Client: The target is a DNA polymerase beta domain protein region from Flexistipes: MPAAKNELTKEQILQYLREHKKELYEKYGVRKIGLFGSYARGNKSENSDIDLLLELEKPLGFAFVDLCDYLEKILNHNVDVLTPPMLQHNPELWEDVQEDIVNV

The starting minibinder is: SNRPLYIKPFVPYMMDQFSVEEIKQEMVEALDKLGVDTEDMRELKKLIRKENNEDTQKDLIYEIASFLRNKEKDKEAFIEKLLEIIKENGQ

The predicted pose of the binder on its target:
Amino acid sequence: MPAAKNELTKEQILQYLREHKKELYEKYGVRKIGLFGSYARGNKSENSDIDLLLELEKPLGFAFVDLCDYLEKILNHNVDVLTPPMLQHNPELWEDVQEDIVNV
Amino acid sequence: SNRPLYIKPFVPYMMDQFSVEEIKQEMVEALDKLGVDTEDMRELKKLIRKENNEDTQKDLIYEIASFLRNKEKDKEAFIEKLLEIIKENGQ
């Protein structure tokens, strides 16, 4: 039987993020984590990226890329990460986030 | 071709959250982590520290973020590309 590569559920994502919340804060200044998009809705699509909204204690420069890599490692899945300033620059993204957000 | 969602808003985010001087510092620090000590890298860092054009900075930010995100391996080609961006936009 093929491996169930995309059986990652909303509840498992939330659990993994909660388990790493202290380290995310200490390494990258992540204060709040929200899940949105297809995984927050429970609408499974194989190979869908996990959409995360992160509130940062202070802006990250290129360390933001390191943060994304870290999240992909702990979730073993591709992520797309937004921050509130990024939403301010792209208000069309607010609709997707506000309707679906699940706090971690 | 790229992973677009966070890369796309990343450049405006950097330009909004950081001053021109802070962007220079961020780029130099990112390049330092590559561990390359060549004449081209030293020239690149000097030019980045003098680069005040925001459109050039946007192009550099995009290329650096893309290189890091895609885990590209050819560091020398990457450095040459960044040098080209500065020299052509600053002509």

Where do they meet?

Consultant: Target F62 sits among side chains from three binder helices. The binder's first helix also runs across target P59, F64, P85 and M86, and the acidic target residues D66, D69, E72 and D80 lie nearby. All structures and effects here come from computation rather than experiment.

Client: Binder D16 touches target H89, and binder L68 touches target F62 and V65. Does the binder bind better with D16H/L68I?

Consultant: No, worse, by prediction. H16 hydrogen-bonds to target H89 and reaches P85, and I68 keeps the leucine's partners, but binder P12 loses target H89. The contacts don't explain the decline.

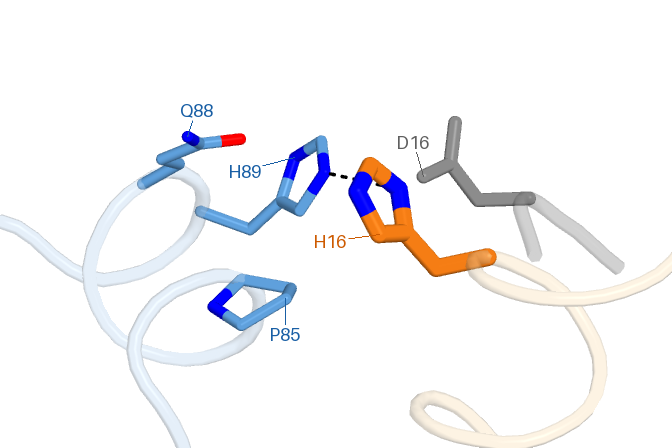
D16H beside target P85, Q88 and H89, with the old side chain gray, the new one orange and the target's residues blue. These views use one predicted model apiece and draw its polar contacts as dashes; the text counts only contacts that most of the models share.

Client: Binder F18 lies against target P59, L60 and G61. What's the verdict on F18L?

Consultant: Unfavourable, with weaker predicted binding. Leucine only grazes target P59 and G61, probably because it covers this loop less well than a broad ring.

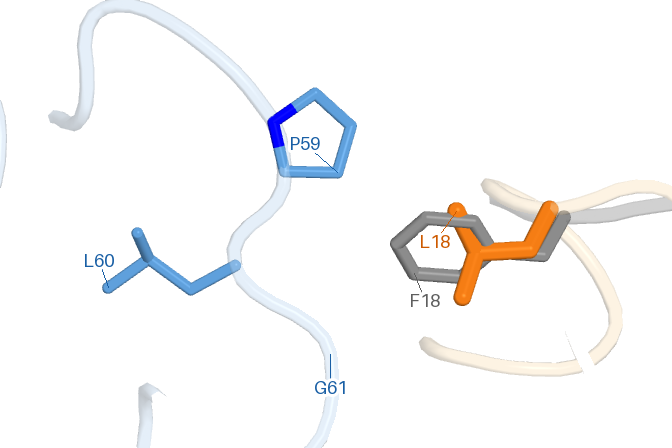
F18L beside target P59, L60 and G61.

Client: Binder A65 grazes target F62, while binder R69 forms salt bridges with target D69 and E72 and hydrogen-bonds to the V79 backbone. Is the A65M/R69N variant predicted to bind more strongly?

Consultant: Yes, it appears to, and it becomes the parent. M65 settles against target F62 and V65. N69 gives up the arginine's bonds, but binder R3 picks up target D69. The added nonpolar contact may outweigh the loss, though the changes aren't separated.

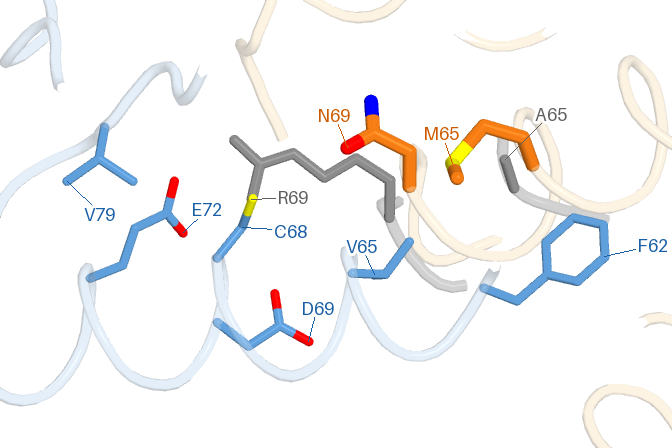
A65M/R69N with target F62, V65, C68, D69, E72 and V79.

Client: Binder P9 rests on target M86. Does P9L improve binding?

Consultant: Yes, predicted binding is better, so this is the new parent. Leucine reaches target L82 as well as M86, and binder Y6 gains target V65 and M86. It probably fills this hydrophobic patch better, and may steady the helix by restoring a backbone NH.

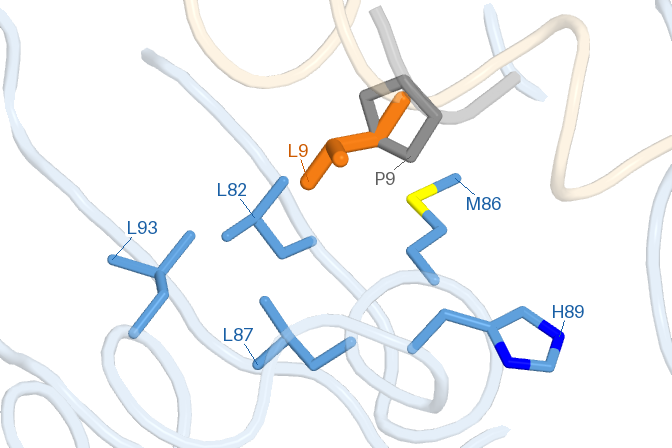
P9L among target L82, M86, L87, H89 and L93.

Client: Binder F10 contacts target G61 and F62. What's the verdict on F10V?

Consultant: Unfavourable: modelled binding weakens. Valine makes no lasting contact, and binder Y6 and Y13 each lose a partner. It seems too short to span the gap.

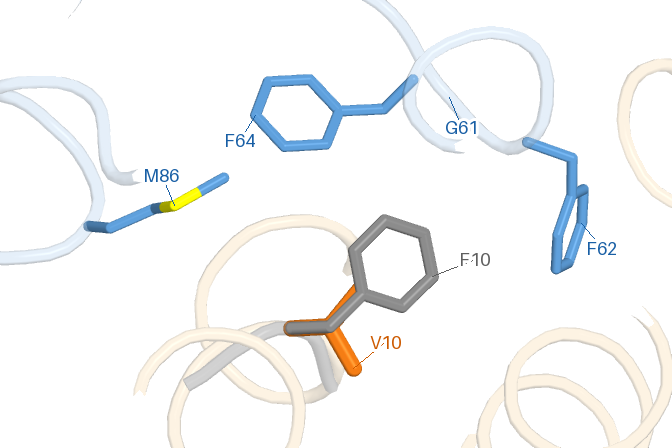
F10V facing target G61, F62, F64 and M86.

Client: Binder N2 has no regular partner, R3 pairs with target D69 and E72, L9 touches target L82 and M86, and M14 touches target G61 and F62. Is N2H/R3S/L9G/M14N predicted to bind more strongly?

Consultant: No, far more weakly. S3, G9 and N14 all lose touch, H2 only brushes the target, and the binder shifts position. Removing charged and hydrophobic anchors together is the likely cause.

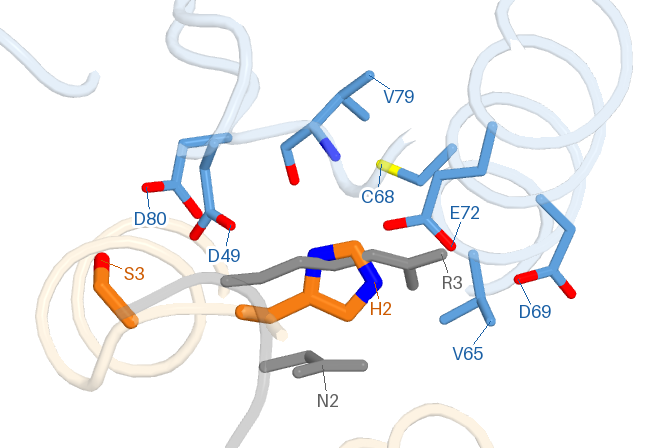
N2H/R3S near target D49, V65, C68, D69, E72, V79 and D80.

Client: Back at binder F10, against target G61 and F62, does the binder bind better with F10L?

Consultant: No, it's predicted to be worse. Like valine, leucine finds no stable contact, suggesting that the ring's reach and shape matter beyond its hydrophobicity.

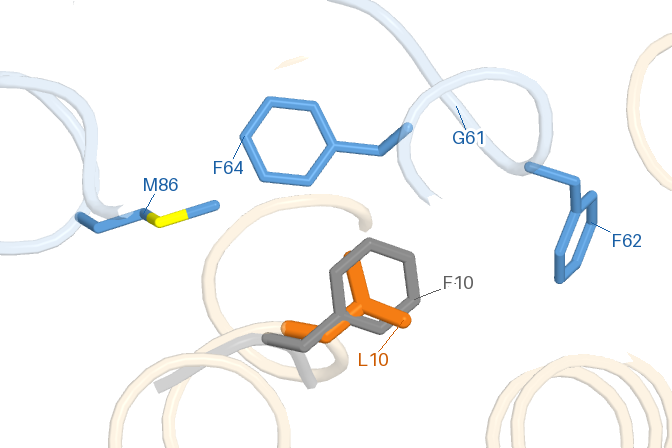
F10L facing target G61, F62, F64 and M86.

Client: Binder N2 is free, M27 and A30 touch target F62, and N69 grazes target V65. What's the verdict on N2Y/M27I/A30L/N69S?

Consultant: Unfavourable, with weaker computed binding. I27 and L30 keep target F62, and S69 loses contact. Y2 touches target V65 and hydrogen-bonds to D69, while binder R3 loses both salt bridges, perhaps a poor trade.

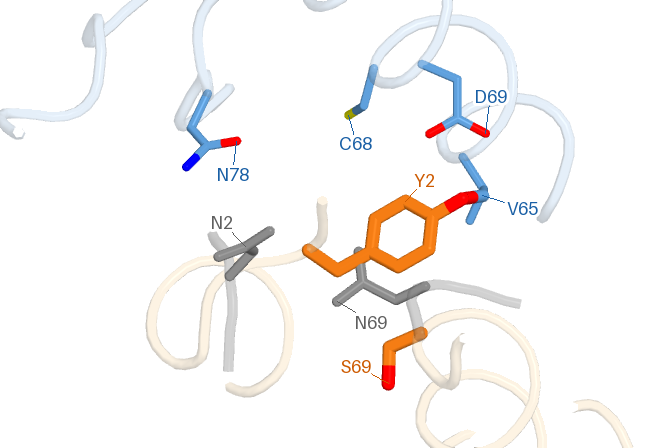
N2Y/N69S near target V65, C68, D69 and N78.

Client: Binder R3 touches target C68 and D80 besides pairing with D69 and E72, and binder L9 covers target L82 and M86. Is R3W/L9Q predicted to bind more strongly?

Consultant: No, it appears weaker. Tryptophan, with no charge to offer the acids, loses contact, and Q9 keeps only target M86. Either could be responsible.

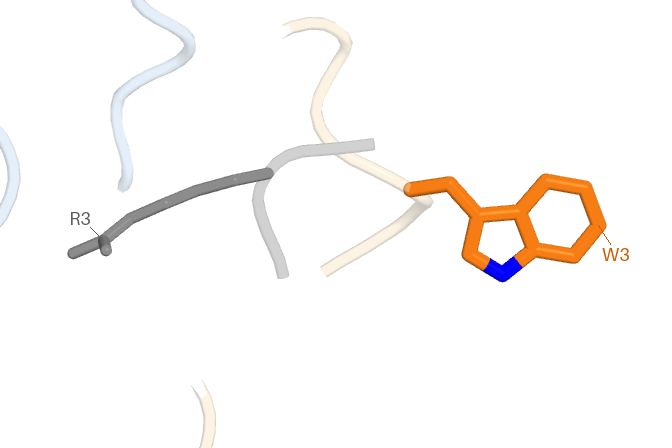
R3W with the old binder laid onto the new pose and no target residue near enough to draw.

Client: Binder F18 still covers the target's P59 to G61 loop. Does F18H improve binding?

Consultant: No, the prediction is worse. Histidine loses the loop, and binder Y13 and E26 lose hydrogen bonds to the target backbone. Together with F18L, this suggests a need for a large nonpolar ring.

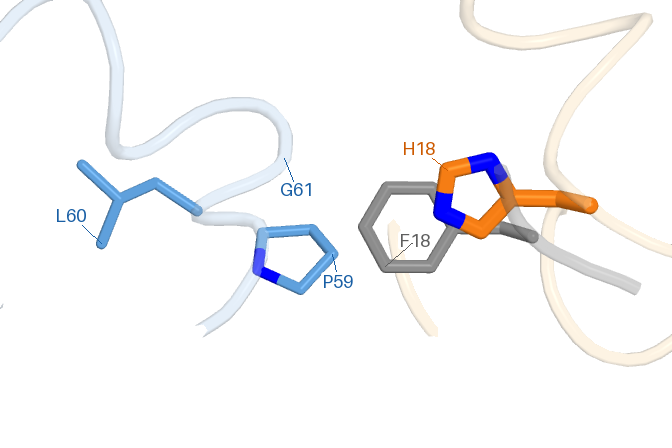
F18H beside target P59, L60 and G61.

Client: Binder L5 touches target F36, D80 and L82; Y6, target F64, V65 and M86; Q17, target P59 and P85; and I61, target F62. What's the verdict on L5N/Y6L/Q17Y/I61M?

Consultant: Neutral. Predicted binding is about unchanged, so the parent stays. N5 and L6 each drop a partner but preserve backbone hydrogen bonds to target D80. Y17 trades target P59 for a hydrogen bond to Q88, and M61 keeps target F62. Gains and losses may cancel.

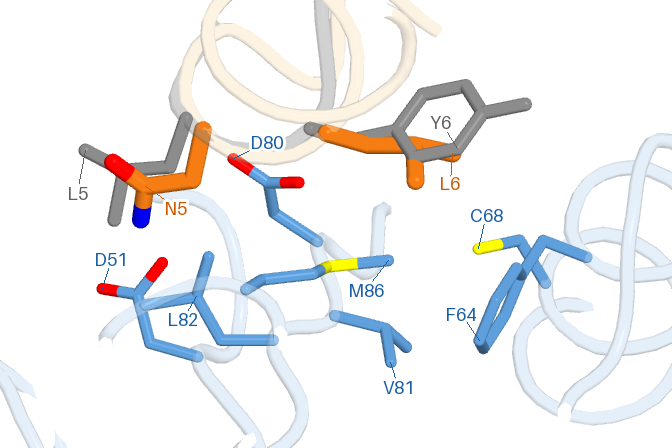
L5N/Y6L with target D51, F64, C68, D80, V81, L82 and M86.

Client: Binder Y13 hydrogen-bonds to the target L60 backbone and touches P85 and M86. Is Y13A predicted to bind more strongly?

Consultant: No, it appears comparable, and isn't kept. Alanine loses target L60 but still meets P85 and M86, so the ring and its hydrogen bond seem dispensable.

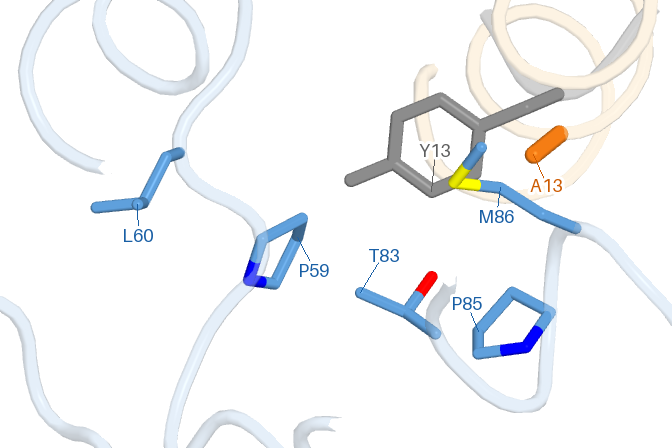
Y13A near target P59, L60, T83, P85 and M86.

Client: Binder E84 has no regular target partner. Does the binder bind better with E84K?

Consultant: No, about the same in the model. Lysine makes no contact either, which probably explains why reversing the charge matters little.

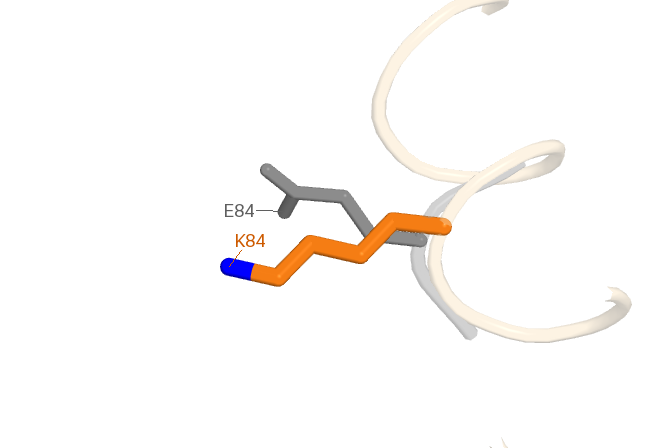
E84K, with no target residue near enough to draw.

Client: Binder P4 grazes target D49 and D80, Q17 touches target P59 and P85, and M27 and I61 touch target F62. What's the verdict on P4E/Q17Y/M27L/I61M?

Consultant: Strongly unfavourable, with much weaker predicted binding. E4 makes no contact, the other three keep their partners, and binder R3 loses target C68, D69 and D80. Q17Y and I61M appeared in a neutral mutant, so P4E, putting an acid near target acids, is a suspect, though M27L isn't excluded.

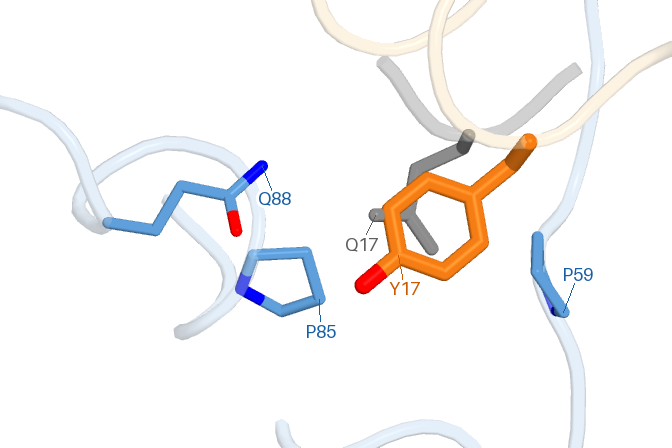
Q17Y near target P59, P85 and Q88.

Client: Binder Y6 touches target F64, V65 and M86, M27 touches target F62, and binder P12 and I86 are free. Is Y6R/P12Y/M27L/I86L predicted to bind more strongly?

Consultant: No, it appears weaker. R6 only brushes target D80, L27 keeps target F62, and the other two remain free. Binder R3 also loses contacts. Putting a charge in place of a ring on a hydrophobic patch plausibly contributes.

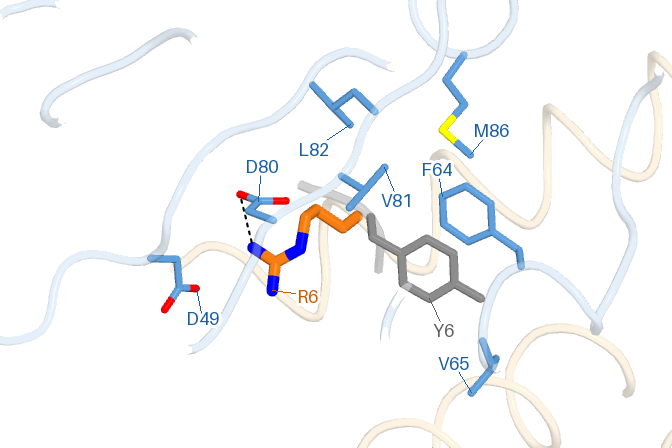
Y6R near target D49, F64, V65, D80, V81, L82 and M86.

Client: Binder Y13 touches target L60, P85 and M86, and Q17 target P59 and P85. Binder K33 and N69 graze target D66 and V65, respectively. Does Y13A/Q17E/K33R/N69R improve binding?

Consultant: Yes, it's predicted to, and it becomes the parent. R33 forms a salt bridge with target D66. The restored R69 pairs with target E72, hydrogen-bonds to the V79 backbone and lies along V65 and C68. A13 and E17 still meet target P85, while binder R3 switches from target D69 to a salt bridge with D80. Y13A alone was neutral, so the arginines are plausible contributors, but neither is isolated.

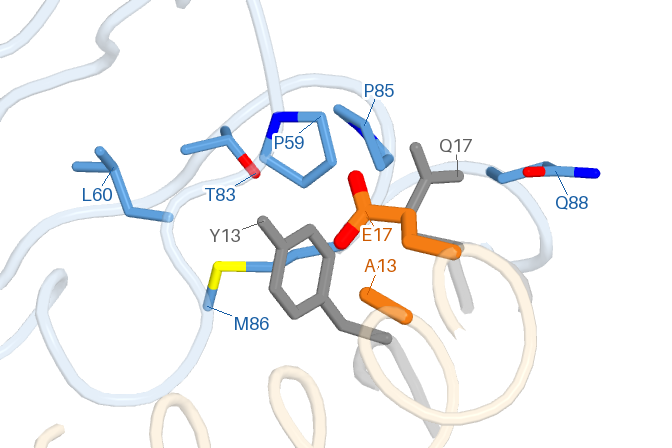
Y13A/Q17E near target P59, L60, T83, P85, M86 and Q88.

Client: Binder R3 now pairs with target E72 and D80, and R69 with target E72; both hydrogen-bond to the target V79 backbone. Binder F10 touches target F64, and F18 target P59 and G61. What's the verdict on R3K/F10K/F18H/R69L?

Consultant: Unfavourable, with weaker expected binding. K3 keeps only target E72, and L69 only nonpolar contacts. K10 reaches target F64 and M86, but H18 just skims the loop. F18H already hurt alone, and the lost arginine bonds may add to that.

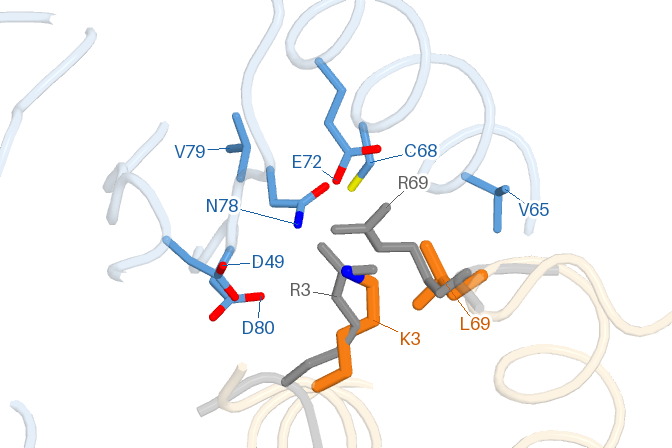
R3K/R69L with target D49, V65, C68, E72, N78, V79 and D80.

Client: Which design comes out best?

Consultant: The one carrying P9L/Y13A/Q17E/K33R/A65M, with R69 back in place, which is predicted to bind far better than the start: SNRPLYIKLFVPAMMDEFSVEEIKQEMVEALDRLGVDTEDMRELKKLIRKENNEDTQKDLIYEIMSFLRNKEKDKEAFIEKLLEIIKENGQ

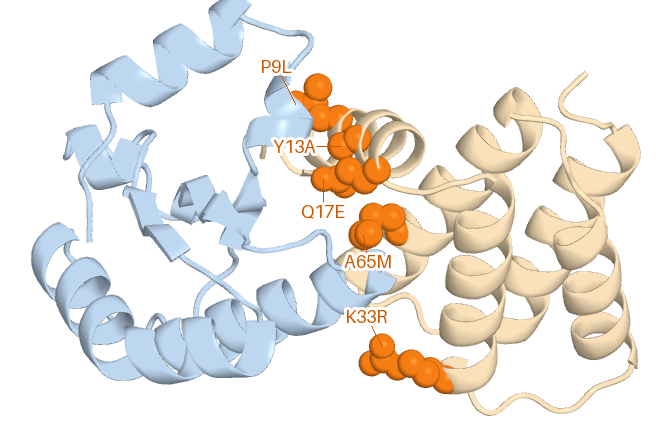
The final complex, target pale blue and binder pale orange, with side chains that differ from the start as orange spheres.

Client: So what does this target want?

Consultant: The predictions favor nonpolar side chains around target F62, supplied by binder M14, M27, A30, I61, I64 and M65. They favor leucine at binder position 9, against target M86, and phenylalanine at 10 and 18, near target F64 and the P59 loop. Binder Y6 adds broad contact, whereas position 13 can be small. Arginines at binder 3, 33 and 69 suit target D66, E72 and D80, though their evidence comes from combined changes.

They argue against smaller or polar replacements for either phenylalanine and, less certainly, against removing R3, putting an acid at binder position 4, or placing a charge at 6.